# Binder edits against a peptidase S24/S26 domain protein

The target is the Peptidase S24/S26A/S26B/S26C domain-containing protein from Pseudomonadota; the sequence shown may be one domain of it.

Target sequence: MVGVAVSSAKVLPFKTVTSNEAGFVPYQGCVPLVGLQVAAGAWSKEQDGLLELAEHAEDWVVLDNGKSEPGMFVAQVLGRSMEPLVPDGSYCLFRPVPAGSRQGRKLLIWHVGVADTETGGEYTLKVYSSGKTTSDNGEWQHERITLKPLNPEYEPLVLEPEEEGMVIAVAEFLRVL

Starting binder sequence: DRIKEALREVARTVSRRMRSSPDREEAMEAMRRVVARLAPPSEEEVRRRIREMSRDPDFREIMEALREKLDELERQQ

Structure prediction before any mutation:
């Protein structure tokens, strides 16, 4: 084998298109490929963030089933806490968090200012749970948010009420790509 | 990170003030939107966004608290 250069190009488990290609139409069978920080920024701006996400995303993921809706995106998720469902480093499809109950949904969580010791990042995927707890004296308390891993090697996180403003449910997980 | 420390302190203040309020969930959601807008950018961009968001009555009180906390942390340098 003569002169074969080893490419350092990343191999992705899906087809992509760029927004500069002829005939490109946002969300026509494709969704943005973005970093988690970008997705979190778009979340903060609600409907304006939807426009910004599409305007700033250069790479788009072509979905096998062609079913895409504005607000969907693909991002790489680090961490083992949702294994075996979501292997560490998987690219995952997300949508905006639906209105109504979040109970039992798999959500992309941004815990601002709290880096995961294994990944170094402030983003994680968890099962959302919310329920009333009683105090030691038996009185009802406000609902406590619990972020549950699917991987039994990891412990759930029960949020203190004063931390709730720093914990953002950015999007709902749909599937691994 | 000075911005994230200030955001955490304001978020704690909002949570405590709203502990028994019927408006607590709305206030906490407003706080989360402030956090999401101000945690990613540089400190210079944060100050610009604080001015922008201060025009929105939904964020005015949070922005006032945040500005005071940032000034306090800056004085402790």
């Amino acid at each position: 084998m003569v002169g074969v250069a080893v490419s350092s190009a990343k191999v992705l488990p899906f087809k992509t298109v760029t927004s500069n290609e002829a005939g490109f139409v946002p969300y026509q069978g494709c969704v943005p490929l973005v970093g988690l920080q970008v997705a979190a920024g778009a979340w903060s701006k609600e409907q304006d963030g939807l426009l910004e996400l599409a305007e700033h995303a250069e790479d788009w993921v072509v979905l096998d089933n062609g079913k895409s809706e504005p607000g969907m995106f693909v991002a790489q998720v680090l961490g083992r806490s949702m294994e075996p469902l979501v292997p560490d480093g998987s690219y995952c499809l997300f949508r905006p968090v639906p209105a109504g109950s979040r109970q039992g949904r798999k959500l992309l969580i941004w815990h601002v200012g709290v880096a995961d010791t294994e990944t170094g990042g402030e983003y994680t995927l968890k099962v959302y749970s919310s329920g009333k707890t009683t105090s030691d004296n038996g009185e009802w308390q406000h609902e406590r948010i619990t972020l549950k891993p699917l991987n039994p090697e990891y412990e759930p996180l029960v949020l203190e009420p004063e931390e709730e403003g720093m914990v953002i449910a950015v999007a709902e997980f749909l599937r691994v790509l | 990170d000075r911005i994230k420390e200030a955001l955490r302190e304001v978020a704690r203040t909002v949570s405590r003030r709203m502990r028994s309020s019927p408006d607590r969930e709305e206030a906490m959601e407003a706080m989360r939107r402030v956090v999401a807008r101000l945690a990613p950018p540089s400190e210079e961009e944060v100050r610009r966004r604080i001015r922008e968001m201060s025009r929105d009555p939904d964020f005015r009180e949070i922005m006032e608290a945040l500005r005071e906390k940032l000034d306090e942390l800056e004085r402790q340098q």

All structures and binding effects described here are computed predictions; none has been measured in the laboratory.

## Round 1: R12K and R24Y

Both edits fall on binder helices that face the target's acidic stretch. R12, on helix 1, lies against the target's E162. R24, on helix 2, hydrogen-bonds to the backbone of P161 and forms a salt bridge with E164. R12K keeps the positive charge in a different side chain, while R24Y replaces a charged group with a neutral aromatic one.

Computed binding goes down by a large margin, and the baseline stays as it was. The model no longer places the binder confidently, so no new contacts can be read. Losing the charge opposite E164 may contribute, but the two edits are not separated.

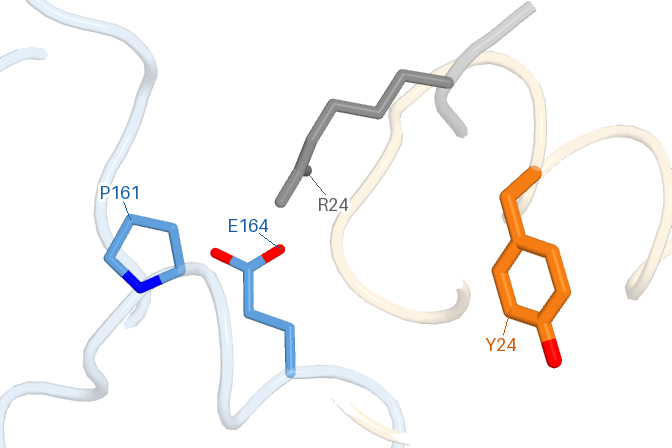
Close-up of R24Y laid onto the earlier design's pose, with the old side chain in gray, the new one in orange and target residues P161 and E164 in blue. The close-ups each come from a single predicted structure, whose polar contacts are dashed; some don't hold up in repeat predictions, and the text doesn't count them.

## Round 2: K4V, A11S and A36G

K4, on helix 1, touches the target's V112 and forms a salt bridge with E122. A11, further along the same helix, sits against G165 and M166. A36, on helix 2, rests on W43 and S44. The edits swap a charged residue for a hydrophobic one, add a small hydroxyl, and remove a methyl group.

The triple variant is predicted to bind far more weakly than the baseline, which is kept. Its placement on the target is too uncertain to give contacts. K4V gives up a salt bridge, but the contacts do not explain so large a drop or show which edit matters.

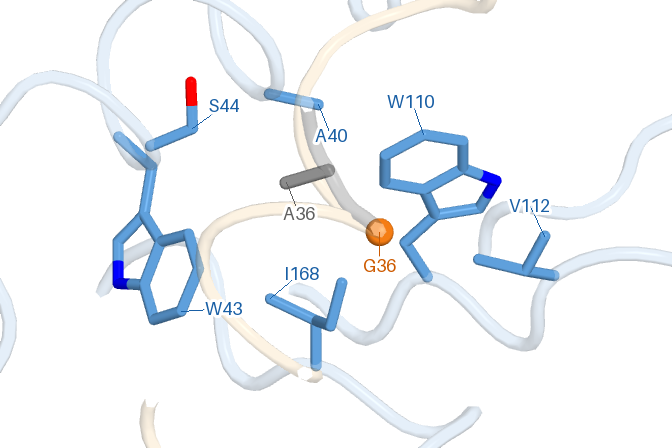
Close-up of A36G laid onto the earlier design's pose, with target residues A40, W43, S44, W110, V112 and I168.

## Round 3: K4R, R12Y and M31R

K4 again offers its contact with V112 and its salt bridge with E122, and K4R preserves the charge. R12 lies against E162, where R12Y brings in a neutral ring. M31, on helix 2, makes only marginal contact with the target's G165, and M31R gives it a positive charge.

This variant underperforms in silico, and heavily; the baseline does not change. Again the pose is unreliable. One plausible factor is the loss of positive charge at position 12, next to the target's glutamates, though the other edits could share the blame.

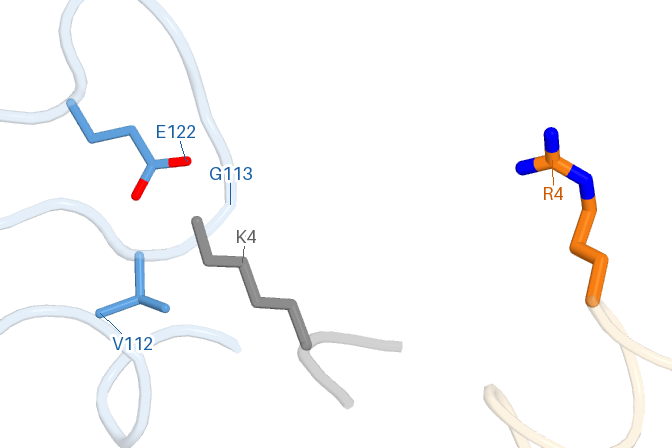
Close-up of K4R laid onto the earlier design's pose, with target residues V112, G113 and E122.

## Round 4: A36G and P40S

A36 on helix 2 sits against the target's W43 and S44. P40, in the loop that follows, covers part of W110. One edit strips position 36 of its side chain, and the other exchanges a rigid hydrophobic residue for a small polar one.

Predicted affinity increases plainly, and both edits are carried forward into a new baseline. G36 now makes a hydrogen bond to S44 through its own backbone. S40 has no lasting contact with the target, and R24 loses its hydrogen bond to the backbone of P161. Glycine's lack of a side chain probably lets the helix approach S44 closely, but the benefit cannot be assigned to either edit alone.

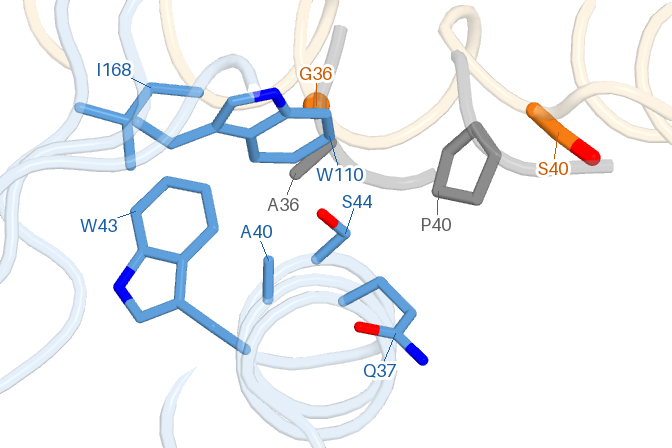
Close-up of A36G and P40S, with target residues Q37, A40, W43, S44, W110 and I168.

## Round 5: L7Y, A11P and G36E

L7, on helix 1, presses against the target's M166, and A11 contacts G165 and M166. G36 contributes the backbone hydrogen bond to S44. The edits introduce a polar aromatic residue, a proline within a helix, and a bulky negative side chain in place of glycine.

The result is expected to be a much weaker binder, so none of the three is kept. The predicted complex loses its defined arrangement. Proline fits poorly inside a helix, which makes A11P a likely contributor, but the round does not isolate it.

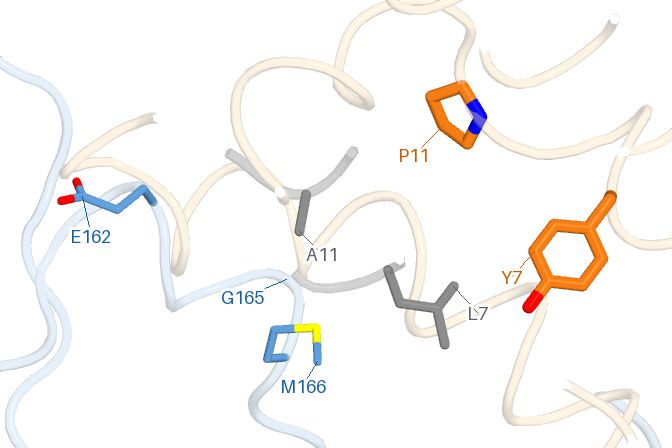
Close-up of L7Y and A11P laid onto the earlier design's pose, with target residues E162, G165 and M166.

## Round 6: L7F, R19A and G36L

L7 meets the target's M166, and L7F keeps that position hydrophobic but aromatic. R19, in the loop after helix 1, only grazes H142, and R19A shortens it. G36 holds its backbone hydrogen bond to S44, and G36L puts a large hydrophobic side chain there.

Computed binding falls sharply, leaving the baseline in place. No dependable contacts emerge for the new residues. Bulk at position 36 may obstruct the close approach to S44, although the changes at positions 7 and 19 remain possible causes.

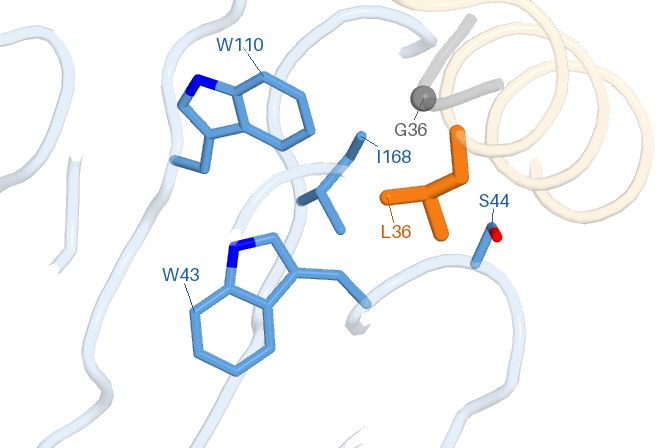
Close-up of G36L, with target residues W43, S44, W110 and I168.

## Round 7: S20I, M28T and R32I

S20 is in a loop and has no lasting target contact. M28, on helix 2, lies along the target's E164. R32, on the same helix, hydrogen-bonds to the backbone of E164 and V167 while also covering G165 and I168. The edits make position 20 hydrophobic, shorten position 28, and remove the charge at position 32.

Predicted affinity decreases by a wide margin, and the edits are dropped. The modelled placement is not trustworthy enough to describe. Isoleucine's side chain cannot form the hydrogen bonds that R32 provides, so R32I is a reasonable suspect, not a proven one.

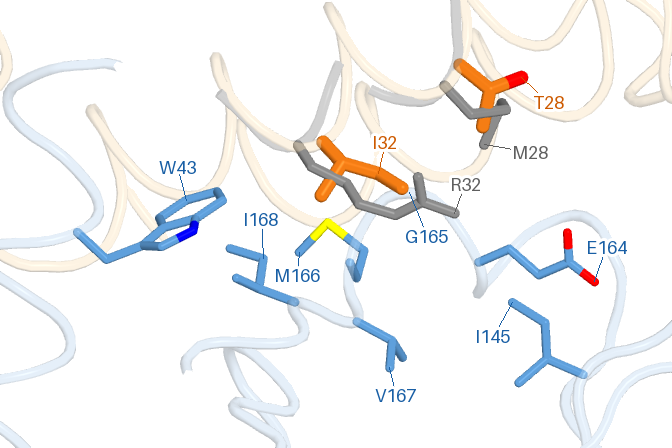
Close-up of M28T and R32I laid onto the earlier design's pose, with target residues W43, I145, E164, G165, M166, V167 and I168.

## Round 8: R12W, R19K and G36N

R12 rests against the target's E162, R19 has a slight contact with H142, and G36 bonds to S44 through its backbone. R12W trades charge for a large aromatic ring, R19K retains charge, and G36N adds a polar side chain.

The variant is predicted to bind much more weakly, and the baseline stands. The model gives no settled position for the binder. Lost charge beside E162 and added bulk near S44 both fit the result, but they cannot be told apart here.

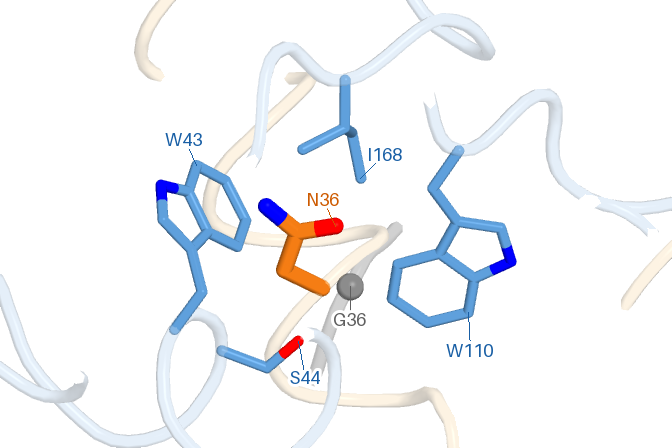
Close-up of G36N laid onto the earlier design's pose, with target residues W43, S44, W110 and I168.

## Round 9: R24Y and D56E

In the current baseline, R24 contacts the target's H142 and keeps its salt bridge with E164. D56 is in a loop away from the target, and D56E preserves its negative charge.

In silico, the pair underperforms by a large margin, so the baseline is retained. This time the interface can be read: Y24 hydrogen-bonds to E164 and to the backbone of P161, while E56 still touches nothing. Elsewhere, A11 loses G165, and R32 loses its hydrogen bond to the backbone of V167 and its contact with I168. Those losses fit weaker predicted binding, but the contacts do not show why the edits cause them.

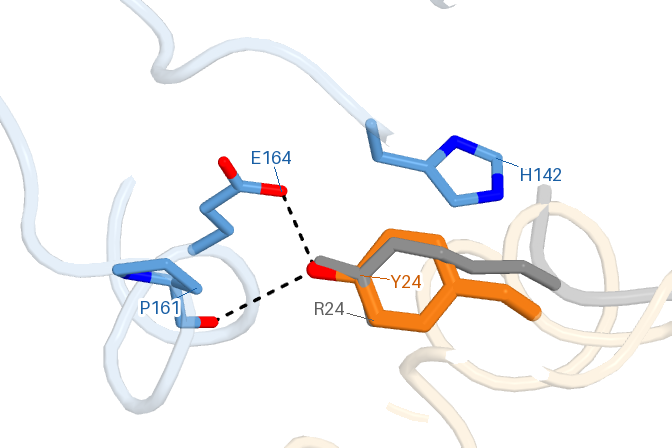
Close-up of R24Y, with target residues H142, P161 and E164.

## Round 10: R12M, E29L and R37T

R12 lies on the target's E162. E29, on helix 2, has only fleeting contact with W43 and R102. R37, near the end of that helix, touches S44 and K45 and hydrogen-bonds to the backbone of K45. All three edits remove a charge.

The combination is expected to be a far weaker binder, and the baseline is unchanged. Its pose is poorly defined. Methionine cannot offer E162 a positive charge, which may matter, but the losses at positions 29 and 37 are tangled up with it.

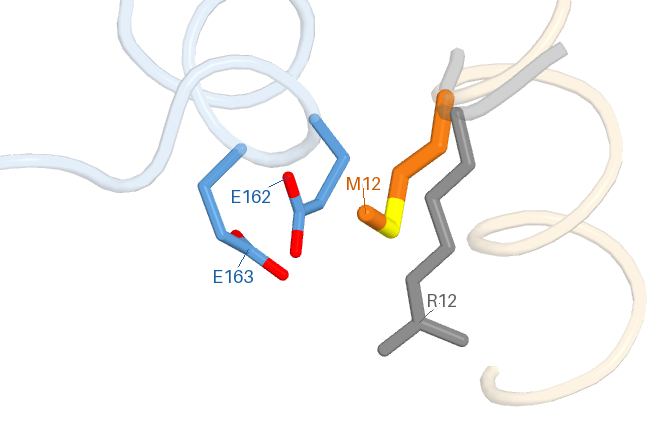
Close-up of R12M laid onto the earlier design's pose, with target residues E162 and E163.

## Round 11: R12K and M18R

R12 contacts the target's E162, and R12K keeps its charge. M18, toward the end of helix 1, has no lasting contact with the target, and M18R makes it positive.

Computed binding drops severely, so neither edit is adopted. The new side chains have no reliable placement. The contacts do not explain this: one edit conserves charge, and the other is at a position that was not touching the target.

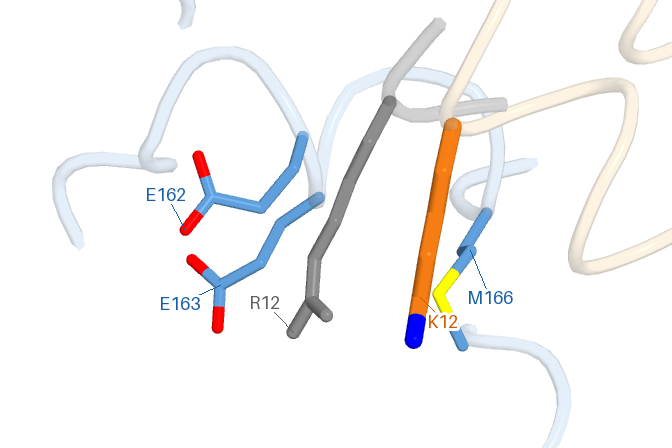
Close-up of R12K, with target residues E162, E163 and M166.

## Round 12: L7M, M31H and V35M

L7 presses on the target's M166. M31 is at the edge of contact with G165. V35, on helix 2, fills a hydrophobic spot formed by V112, M166 and I168. L7M and V35M keep hydrophobic character in more flexible side chains, while M31H brings in a polar ring.

Predicted affinity is much lower, and the baseline remains. No firm interface is modelled. The longer methionine may not fit where V35 was, though this is only one of three changes.

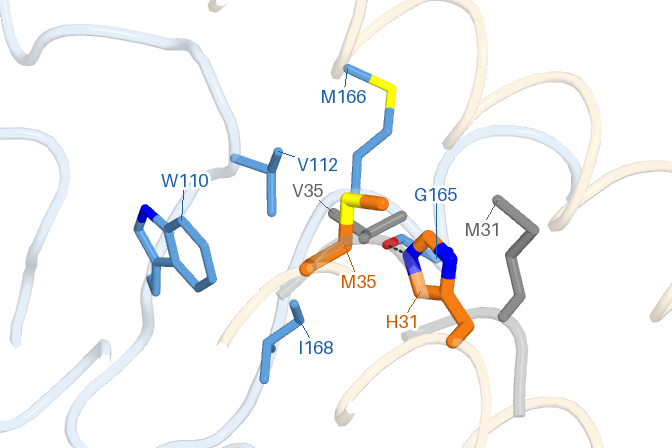
Close-up of V35M and M31H, with target residues W110, V112, G165, M166 and I168.

## Round 13: R12E, R24D and E29K

R12 faces the target's E162, and R24 pairs with E164 while touching H142. E29 comes only briefly near W43 and R102. The first two edits reverse positive charges to negative, and the third does the opposite.

The variant is predicted to bind far more weakly; the baseline carries on. The binder has no dependable position in the model. Placing acidic side chains against the target's glutamates should create repulsion, a likely reason for the drop, although E29K may also contribute.

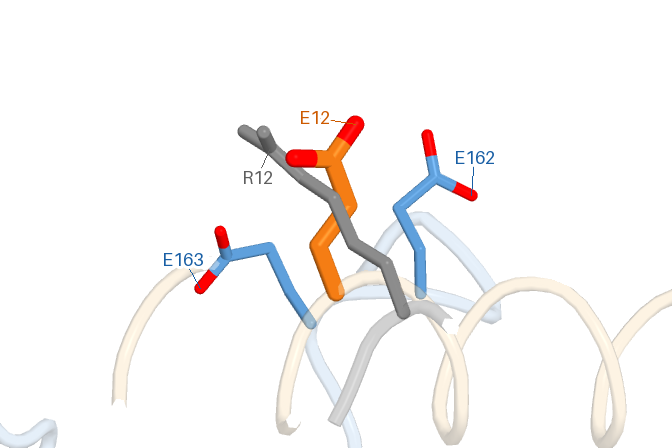
Close-up of R12E laid onto the earlier design's pose, with target residues E162 and E163.

## Round 14: R8Y and R49W

R8, on helix 1, hydrogen-bonds to the backbone of the target's V112, forms a salt bridge with E163, and lies against M166. R49, on helix 3, has no lasting target contact in this baseline. Both edits replace a positive charge with an aromatic ring.

A steep fall in computed binding follows, and both edits are set aside. Contacts cannot be assigned with confidence. Tyrosine cannot replace the salt bridge to E163, so R8Y plausibly contributes, but R49W is not ruled out.

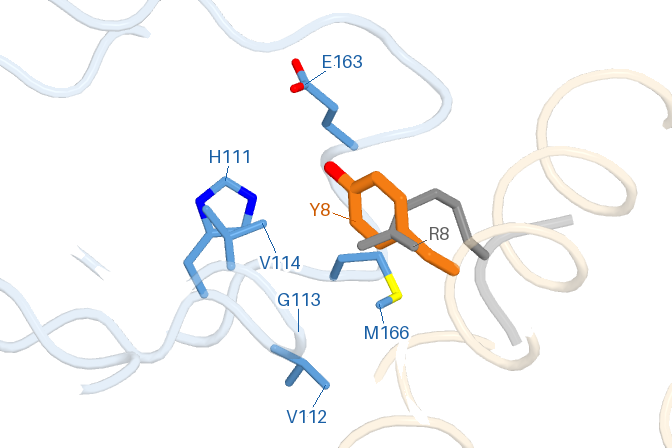
Close-up of R8Y, with target residues H111, V112, G113, V114, E163 and M166.

## Round 15: A11S, R12K and P41L

A11 sits against the target's G165 and M166, and its neighbor R12 lies on E162. P41, in the loop after helix 2, does not touch the target. The edits add a hydroxyl, exchange one positive side chain for another, and replace proline with leucine.

The variant outperforms the baseline in silico by a plain margin, and all three edits are carried forward. S11 hydrogen-bonds to the backbone of G165 and still contacts M166. K12 stays on E162, L41 remains clear of the target, and R24 regains its bond to the backbone of P161 while leaving H142. The added polar contact at S11 may help, but no single edit earns the credit.

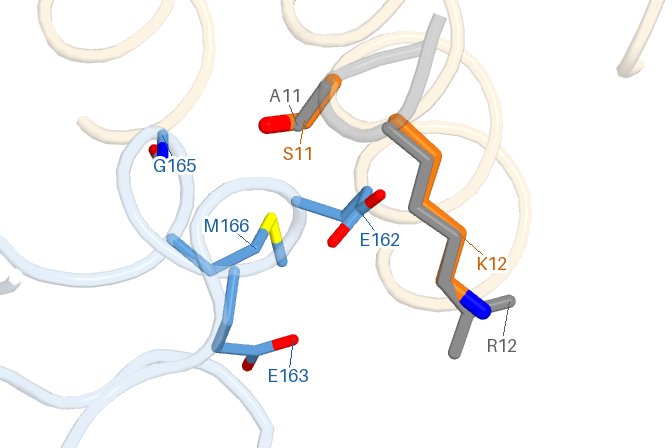
Close-up of A11S and R12K, with target residues E162, E163, G165 and M166.

## Round 16: K12Y, R33Y and V35T

K12 lies on the target's E162. R33, on helix 2, contacts W43 and hydrogen-bonds to its backbone. V35 sits among V112 and M166. The edits place neutral aromatic residues at two charged positions and a polar residue at a hydrophobic one.

This is expected to be a weaker binder, by a plain margin, so the baseline holds. Y12 reaches P161 and E162, and T35 gains I168 and a hydrogen bond to the backbone of G165. However, Y33 loses its target contact, and R24 loses its bond to the backbone of P161. The loss of R33's interactions with W43 is a likely factor, not an isolated one.

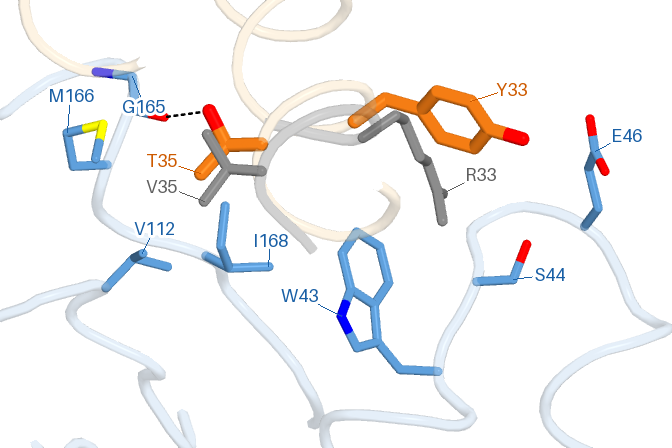
Close-up of R33Y and V35T, with target residues W43, S44, E46, V112, G165, M166 and I168.

## Round 17: K4V and R24Y

K4 touches the target's V112 and forms a salt bridge with E122. R24 hydrogen-bonds to the backbone of P161 and forms a salt bridge with E164. Each edit removes a positive charge.

Predicted affinity is essentially level with the baseline, which is kept. V4 still covers V112 but has no partner in E122. Y24 touches H142 and hydrogen-bonds to E164. These remaining contacts may offset the lost salt bridges, at least when the two edits occur together.

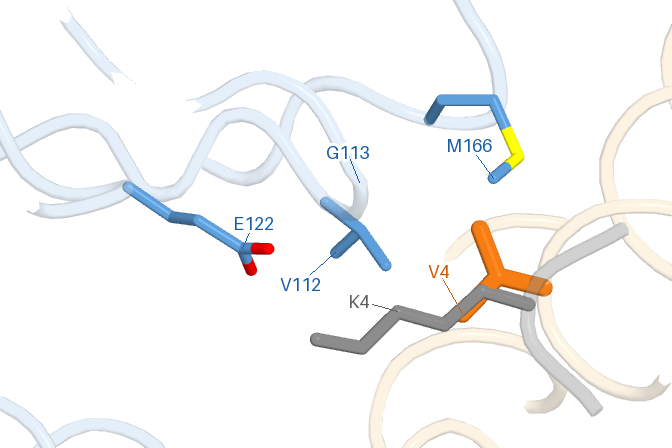
Close-up of K4V, with target residues V112, G113, E122 and M166.

## The final design

The best design is the one from round 15. It differs from the start by A11S, R12K, A36G, P40S and P41L, and it is predicted to bind far more tightly.

Final binder sequence: DRIKEALREVSKTVSRRMRSSPDREEAMEAMRRVVGRLASLSEEEVRRRIREMSRDPDFREIMEALREKLDELERQQ

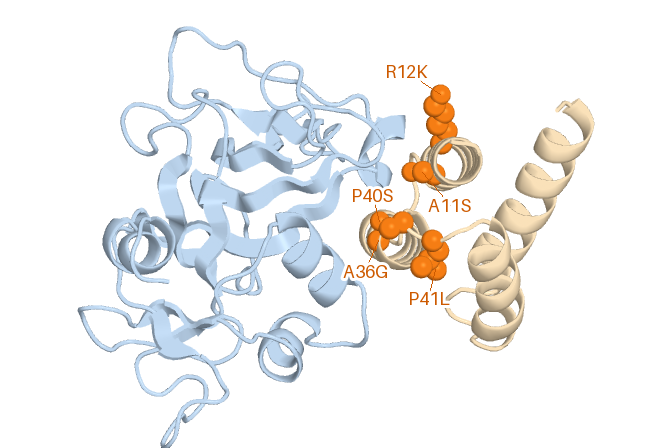
The whole final complex, with the target in pale blue, the binder in pale orange, and the side chains that differ from the start as orange spheres.

## What this target wants from a binder

The predictions favor two binder helices that bring positive and hydrogen-bonding side chains to the target's acidic stretch, E162 to E164, around a small hydrophobic center.

At position 12, they favor a positive side chain. Tyrosine, tryptophan, methionine and glutamate all appear in weaker variants, always alongside other edits. Lysine appears in both failed and improved combinations, so its effect depends on context. R8, R32 and R33 also look worth keeping for their bonds to the target, although each was changed only in combination.

Positions 4 and 24 are less clear. Their salt bridges look useful, yet K4V and R24Y together leave predicted binding about level, while each also appears in much weaker variants.

For the hydrophobic center, the predictions favor leucine at position 7, facing M166, and valine at position 35, near V112 and M166. The alternatives tried there all came in weaker combinations. Position 11 appears to suit a small residue, with serine present in the best design; proline is best avoided.

Position 36 favors glycine, whose backbone meets S44. Glutamate, leucine and asparagine there all accompany large predicted losses. Negative charge facing the target's glutamates is also best avoided. Because the edits were tested in groups, these lessons are tendencies, not measured effects of single residues.